The antibody Fv covered a largely hydrophobic surface on actinodefensin-associated protein B from Actinomycetes, made of strands, adjoining loops and neighbouring helices. The structures and effects described here are a model's predictions, plausible but untested by experiment.

Target: MSTVKLAPQVTLTRLTYGGAVLMNGVNLAIAECDEAQTVAIDELLAGGVLEGQLAQVLIAAGWVVMSDAG

Starting design: VH: EVQLVQSGAEVKKPGASVKVSCKASGYTFILASVHWVRQAPGQGLEWIGGIIPIRGITKYRQKFQGRVTMTADTSTSTVYMELSSLRSEDTAVYYCARVMFSKISFGHSLTLDVWGQGTLVTVSS VL: DVQVTQSPSSLSASVGDRVTITCRSSQSLLDLNGTNHLSWYLHKPGKAPQLLIYEASSRASGVPDRFSGSGSGTDFTLTISSLQPEDFATYYCMQSFSPSLTFGQGTKVEIK

A model of the two together, with the target as the first chain:
């Protein structure tokens, strides 16, 4: 069973008003996450079961990487 | 209206430092990285580096590493670029620019959509 | 670093002409999602650069229809279908595929 973790260069920072930002420390990209996306990302990173398309989008865009698969 | 307003022109002697400010308004400051680009007389555009304001994460072009420092003050929505050990070839117009705002489900091309008006820095003896 | 090279370095043209500027990258700018990390800017002396095209072919807000971008991977083109007096400027492509952003050397479009 595969889980995901933030890519090594990526940080997730919670926002005061809700939601979060994903930040790439290498290329300086930023992606805004709304509250629903933030909850879903937290669940994925906590080892939750991979469901729907969110994990695929995050992997394809380089925000997260597969873990324990390798 | 999204705006980046820069500090005024500077005249410096070789060996000095300059600190240029870039005040952002009209968008949520922490949601976009800010980059610095310069143009020396008769030259093209040259990227210097960028900063993610919320964490102060920076990336500098190799040739400026050790001479440039970028900082951000989220309480004033202002980014600063300081260039030290100035030389005559550092004479240029310095621009700040923000990266076009993106959502997680869209492409992540770093594109400079809003630019400051430019700050002329002249280095002469 | 990824290098981008523009052609031509300069050109002379008349109002109404079709102008084509190319940008060639030292490596592919196409990501795994099918996005090309290339943008085009217009720059006039004394003014800030202005974004024209992002992601190779998308026109930025407020940019007239006469500007179009095309290409993918390593070869990109900016086209001005009918040059207007306000279009005399220097044009730059920029790659953002690599962590260090790189501009082409510029193409100066001058009135004939």
């Amino acid at each position: 069973m595969s889980t995901v973790k933030l890519a090594p260069q990526v940080t997730l920072t919670r926002l005061t008003y809700g939601g979060a930002v994903l930040m790439n420390g290498v290329n300086l990209a930023i992606a805004e996450c709304d509250e629903a996306q933030t909850v879903a990302i937290d669940e994925l990173l906590a080892g939750g079961v991979l469901e729907g398309q969110l994990a695929q989008v995050l992997i394809a865009a380089g925000w997260v990487v597969m873990s324990d698969a390798g | 209206e999204v705006q980046l307003v820069q500090s005024g022109a500077e005249v410096k002697k070789p060996g000095a430092s300059v600190k240029v400010s870039c005040k952002a308004s009209g968008y949520t400051f922490i949601l976009a990285s800010v980059h610095w680009v310069r143009q020396a007389p008769g030259q093209g555009l040259e990227w210097i580096g960028g900063i993610i304001p919320i964490r102060g994460i920076t990336k500098y072009r190799q040739k400026f590493q050790g001479r440039v420092t970028m900082t951000a003050d989220t309480s004033t929505s202002t980014v600063y670029m300081e260039l030290s050990s100035l030389r005559s070839e550092d004479t240029a117009v310095y621009y700040c620019a923000r990266v076009m705002f993106s959502k997680i489900s869209f492409g992540h091309s770093l594109t400079l959509d809003v630019w400051g008006q430019g700050t002329l820095v002249t280095v002469s003896s | 670093d990824v290098q981008v090279t523009q052609s031509p370095s300069s050109l002379s043209a008349s109002v109404g002409d079709r102008v084509t500027i190319t940008c060639r990258s030292s490596q592919s700018l196409l990501d795994l999602n099918g996005t090309n990390h290339l943008s085009w800017y217009l720059h006039k002396p004394g003014k800030a650069p202005q974004l024209l095209i992002y992601e190779a072919s998308s026109r930025a807000s407020g940019v007239p229809d006469r500007f179009s971008g095309s290409g993918s991977g390593t070869d990109f083109t900016l086209t001005i279908s009918s040059l207007q007096p306000e279009d005399f400027a220097t044009y730059y492509c920029m790659q953002s595929f690599s962590p260090s952003l790189t501009f082409g050397q510029g193409t100066k479009v001058e009135i004939k």

Residues are numbered sequentially along each chain, not by an antibody scheme.

## Heavy-chain Ile51Phe

The first variant changed heavy-chain isoleucine 51 to phenylalanine, and predicted binding was greatly diminished. This CDR-H2 isoleucine had only grazed target Leu28, yet with phenylalanine the antibody could not be placed confidently. The ring may have disturbed the loop's own packing.

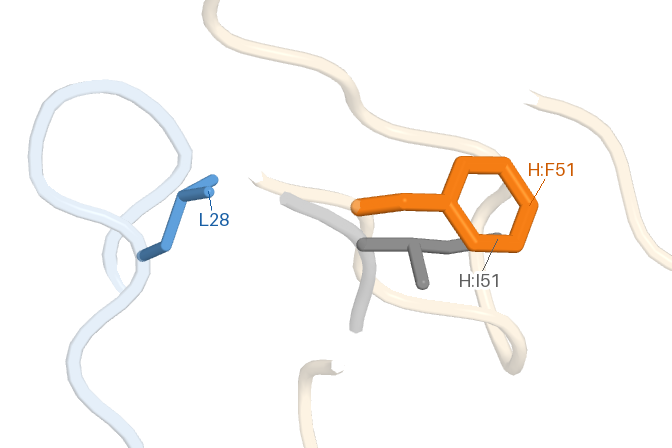
Heavy-chain isoleucine 51 (gray) to phenylalanine (orange), beside target Leu28 (blue). Each close-up shows one of several predicted models, with close polar atoms joined by dashes; a bond that most other predictions lack is treated as absent in the text.

## Heavy-chain Ile54Tyr

Mutating heavy-chain isoleucine 54 to tyrosine was likely detrimental to binding. The isoleucine, also in CDR-H2, had rested on target Thr13 and Met23, whereas tyrosine gave no reliable pose, perhaps because its ring was too bulky for these strands.

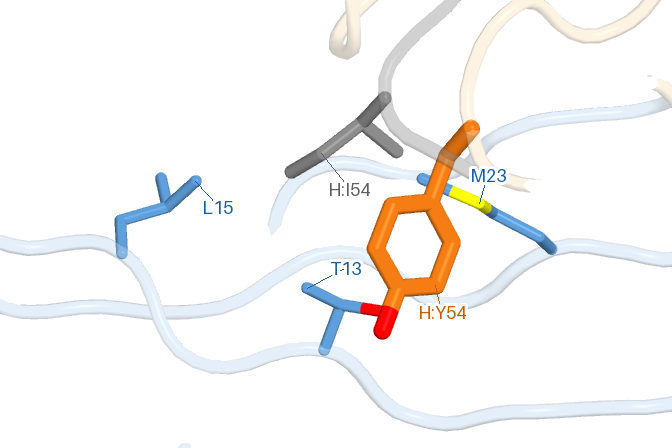
Heavy-chain isoleucine 54 to tyrosine, with target Thr13, Leu15 and Met23.

## Light-chain Leu32Ile

With light-chain leucine 32 changed to isoleucine, the modelled hold on the target was essentially unchanged. Either isomer merely brushed target Ala60 from CDR-L1. Heavy-chain His108 gained contact with target Ala29, to no evident benefit, and leucine stayed.

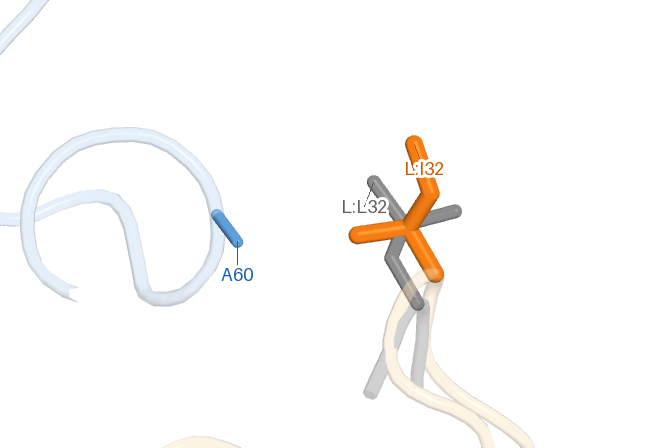
Light-chain leucine 32 to isoleucine, near target Ala60.

## Heavy-chain Ser33Met

There was reason to expect that heavy-chain serine 33 to methionine made binding much weaker. The CDR-H1 serine had hydrogen-bonded to the backbone of target Leu28. Methionine lacks the hydroxyl and probably needed too much room, and no convincing complex emerged.

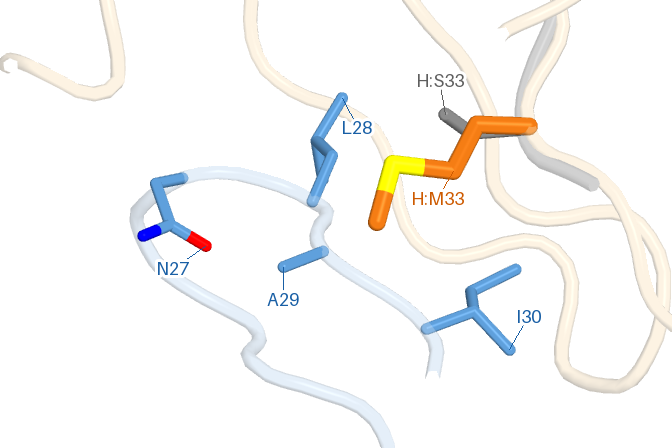
Heavy-chain serine 33 to methionine, laid onto the earlier design's pose, with target Asn27, Leu28, Ala29 and Ile30.

## Light-chain Asn33Leu

This variant changed light-chain asparagine 33 to leucine, and predicted binding was enhanced. The CDR-L1 asparagine had touched target Ala60 and hydrogen-bonded to its backbone. Leucine gave up that bond but lay against both Ala60 and Ala61, whose methyl groups plausibly favored a nonpolar partner. Light-chain Pro99 also reached target Asn27, and the mutation was carried forward.

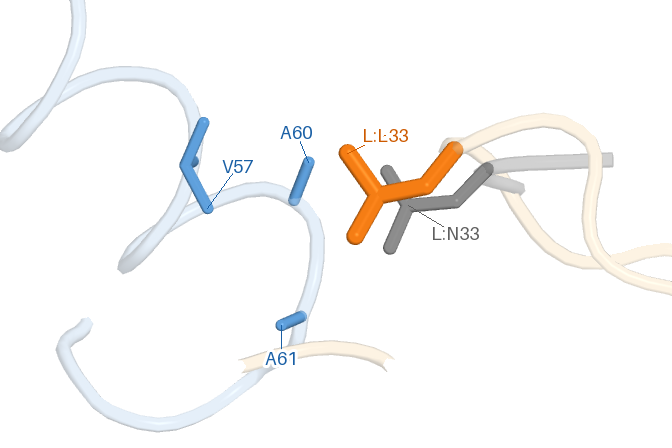
Light-chain asparagine 33 to leucine, with target Val57, Ala60 and Ala61.

## Heavy-chain Ile57Leu

Relative to the best design so far, heavy-chain isoleucine 57 to leucine was likely neutral. Packing against target Gly25 gave way to glancing contacts with Met23, Gly25 and Leu28, while light-chain Leu33 picked up target Val57. These shifts may have cancelled out, and isoleucine remained.

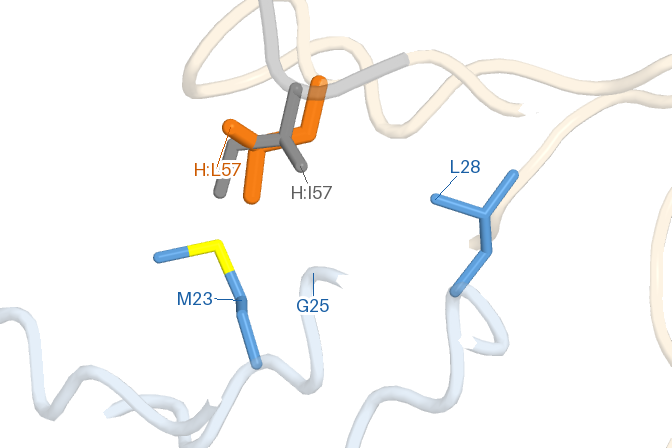
Heavy-chain isoleucine 57 to leucine, with target Met23, Gly25 and Leu28.

## Light-chain Leu33Tyr

With light-chain leucine 33 changed to tyrosine, the predicted hold loosened. Tyrosine still covered target Ala60 and Ala61 and added hydrogen bonds to the backbone of Ala60 and Gly62. Elsewhere, heavy-chain Ile54 and Ile104 gained contacts, but heavy-chain Phe106 lost target Leu22, Ala31 and Cys33. As with asparagine, hydrogen bonding seemed worth less here than a simple aliphatic fit, so leucine was retained.

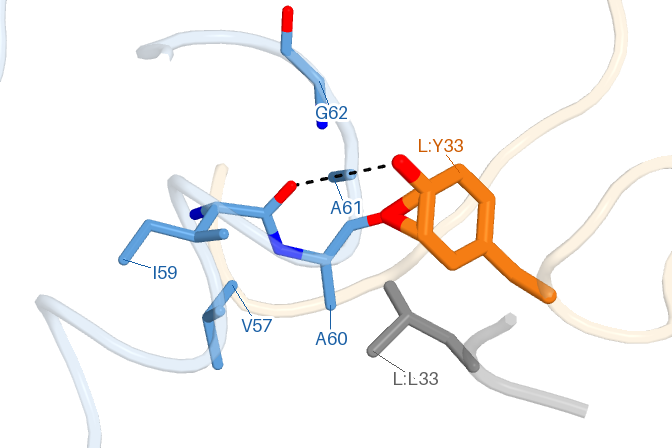
Light-chain leucine 33 to tyrosine, with target Ala60, Ala61 and Gly62 among the residues drawn.

## Heavy-chain His35Met

Heavy-chain histidine 35 to methionine could be expected to strengthen binding. Both residues packed from CDR-H1 against target Leu28, but a flexible thioether probably suited that leucine better than a polar ring. Heavy-chain Leu110 also gained target Asn27, and light-chain Leu33 gained target Val57. This became the best design so far.

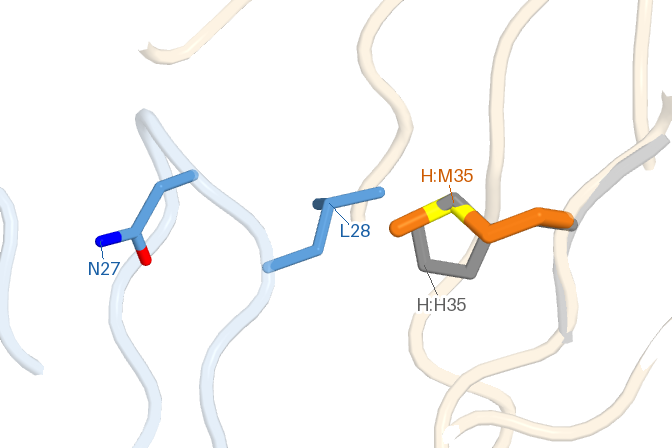
Heavy-chain histidine 35 to methionine, with target Asn27 and Leu28.

## Heavy-chain Ile51Asn

Here heavy-chain isoleucine 51 to asparagine was examined, and computed binding fell sharply. Both residues only skimmed target Leu28, so the contacts did not explain the loss. Since phenylalanine also fared badly, isoleucine may have supported CDR-H2 through both its shape and its hydrophobicity.

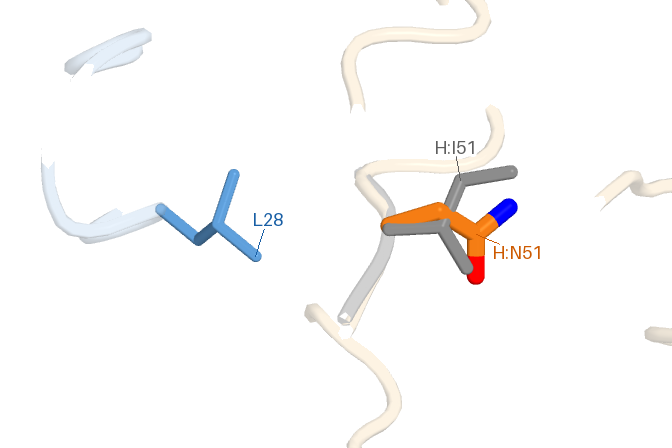
Heavy-chain isoleucine 51 to asparagine, beside target Leu28.

## Heavy-chain Ser105Pro

Heavy-chain serine 105 to proline was likely beneficial for binding. A faint contact with target Ala31 became an equally faint one with Val57, and heavy-chain Phe106 lost packing against target Ala31 and Trp63. None of that accounted for the gain, though proline restricts the backbone and might have steadied CDR-H3. The mutation was kept.

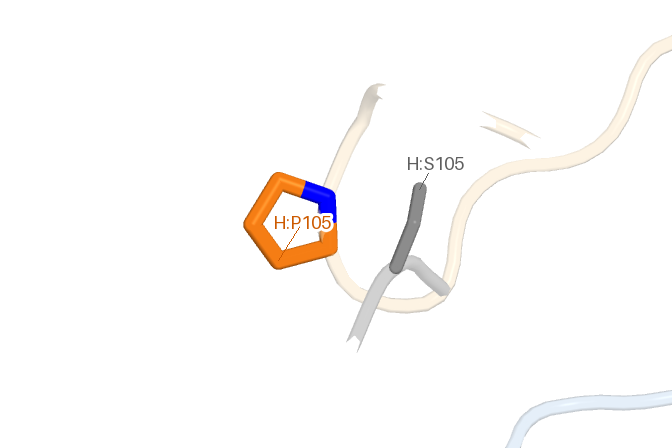
Heavy-chain serine 105 to proline, with no target residue close enough to draw.

## Heavy-chain Ser33Ala

With heavy-chain serine 33 changed to alanine, the modelled grip loosened. The hydrogen bond to the backbone of target Leu28 vanished, leaving marginal contact with Leu28 and Ile30. Together with the methionine variant, this suggested that both small size and the hydroxyl mattered.

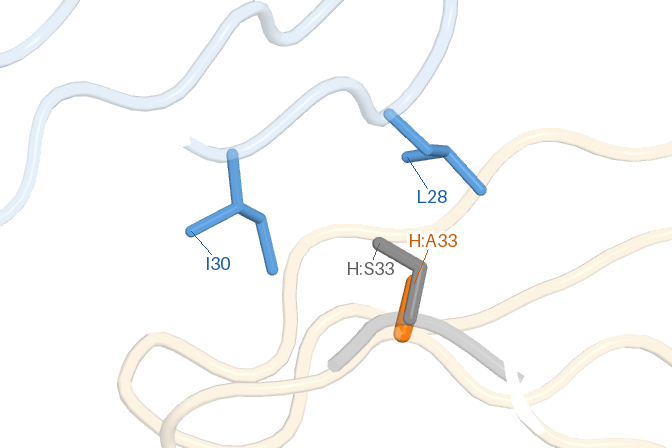
Heavy-chain serine 33 to alanine, with target Leu28 and Ile30.

## Heavy-chain Ile54Leu

Heavy-chain isoleucine 54 to leucine was expected to make binding neither stronger nor weaker. In the best design so far, isoleucine leaned on target Met23, while leucine reached Thr13 as well. The site apparently tolerated a similar aliphatic residue better than tyrosine, but isoleucine stayed.

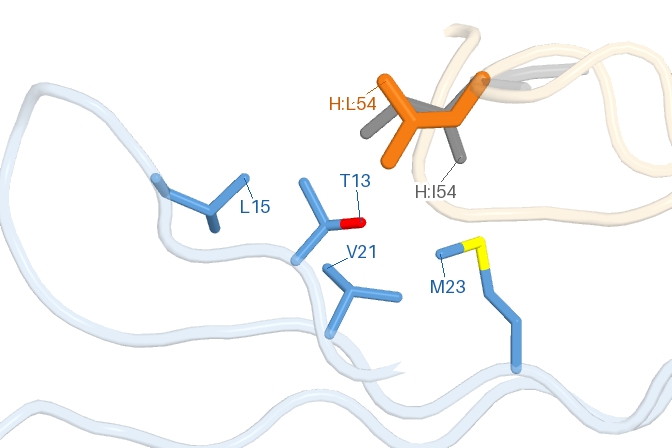
Heavy-chain isoleucine 54 to leucine, with target Thr13, Leu15, Val21 and Met23.

## Heavy-chain Ile30Ala

This variant shortened heavy-chain isoleucine 30 to alanine, and predicted binding was essentially unaffected. The CDR-H1 isoleucine had only grazed target Leu15 and Ile30, so it presumably had little to lose. Alanine made no steady contact, heavy-chain Ile57 slipped off target Gly25, and the mutation was not kept.

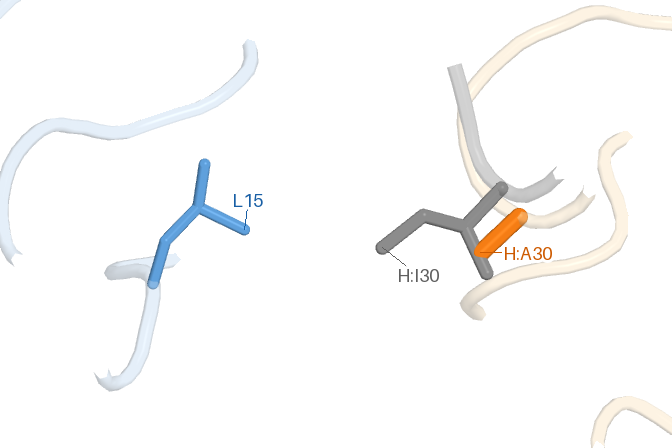
Heavy-chain isoleucine 30 to alanine, near target Leu15.

## Heavy-chain Gly50Val

Heavy-chain glycine 50 to valine was likely very detrimental to binding. This CDR-H2 glycine had sat just within reach of target Leu28, and valine left no trustworthy pose. A branched side chain may have crowded the space that leucine occupied.

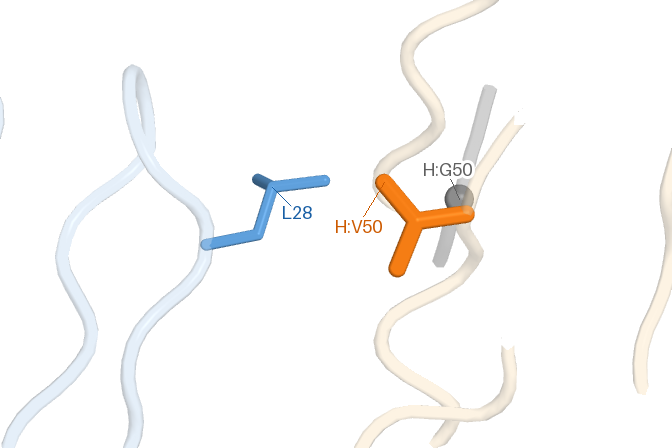
Heavy-chain glycine 50 to valine, beside target Leu28.

## Heavy-chain Leu110Ile

With heavy-chain leucine 110 changed to isoleucine, the computed hold stayed about the same. This CDR-H3 position kept target Ala29 but lost Asn27. Heavy-chain Ser102 and Lys103 engaged target Glu32, the serine through a backbone hydrogen bond, and heavy-chain Ile104 met target Leu22. Meanwhile heavy-chain Phe106 left target Leu22, Gln37 and Ile41. The loop seemed to make an even trade, and leucine remained.

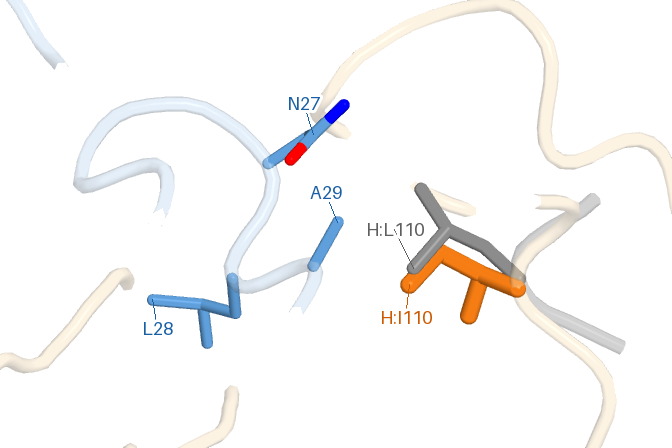
Heavy-chain leucine 110 to isoleucine, with target Asn27, Leu28 and Ala29.

## The resulting design

The best design overall combined light-chain Leu33 with heavy-chain Met35 and Pro105. It was predicted to bind far better than the start, with moderate confidence in its interface.

Final design: VH: EVQLVQSGAEVKKPGASVKVSCKASGYTFILASVMWVRQAPGQGLEWIGGIIPIRGITKYRQKFQGRVTMTADTSTSTVYMELSSLRSEDTAVYYCARVMFSKIPFGHSLTLDVWGQGTLVTVSS VL: DVQVTQSPSSLSASVGDRVTITCRSSQSLLDLLGTNHLSWYLHKPGKAPQLLIYEASSRASGVPDRFSGSGSGTDFTLTISSLQPEDFATYYCMQSFSPSLTFGQGTKVEIK

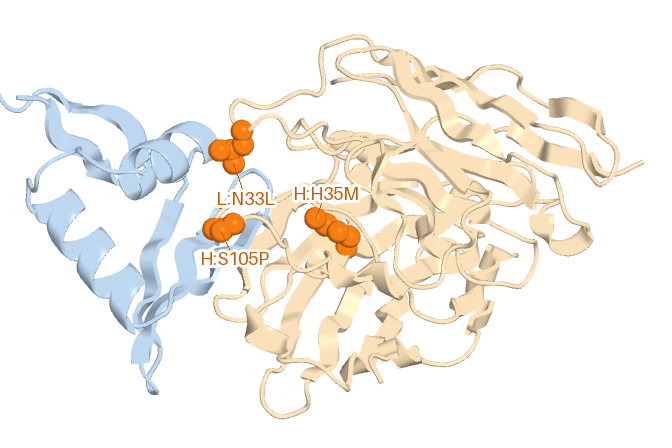
The final complex, with the target pale blue, the antibody pale orange and side chains that differ from the start as orange spheres.

The predictions favored a snug, mostly nonpolar site around target Leu28, with heavy-chain Met35, Ile52 and Lys59 packed against it and the small hydroxyl of heavy-chain Ser33 bonded to its backbone. Beside this, an aliphatic residue at heavy-chain position 54 suited target Met23, and heavy-chain Arg55, which was never varied, hydrogen-bonded to target Thr13.

Toward the helices, they favored leucine at light-chain position 33 over target Ala60 and Ala61, and proline at heavy-chain position 105. The adjacent Phe106, also never varied, lay among target residues including Leu22, Ile41, Leu54 and Leu58. They argued against enlarging heavy-chain Gly50, replacing heavy-chain Ser33 or Ile51, or placing tyrosine at heavy-chain position 54 or light-chain position 33.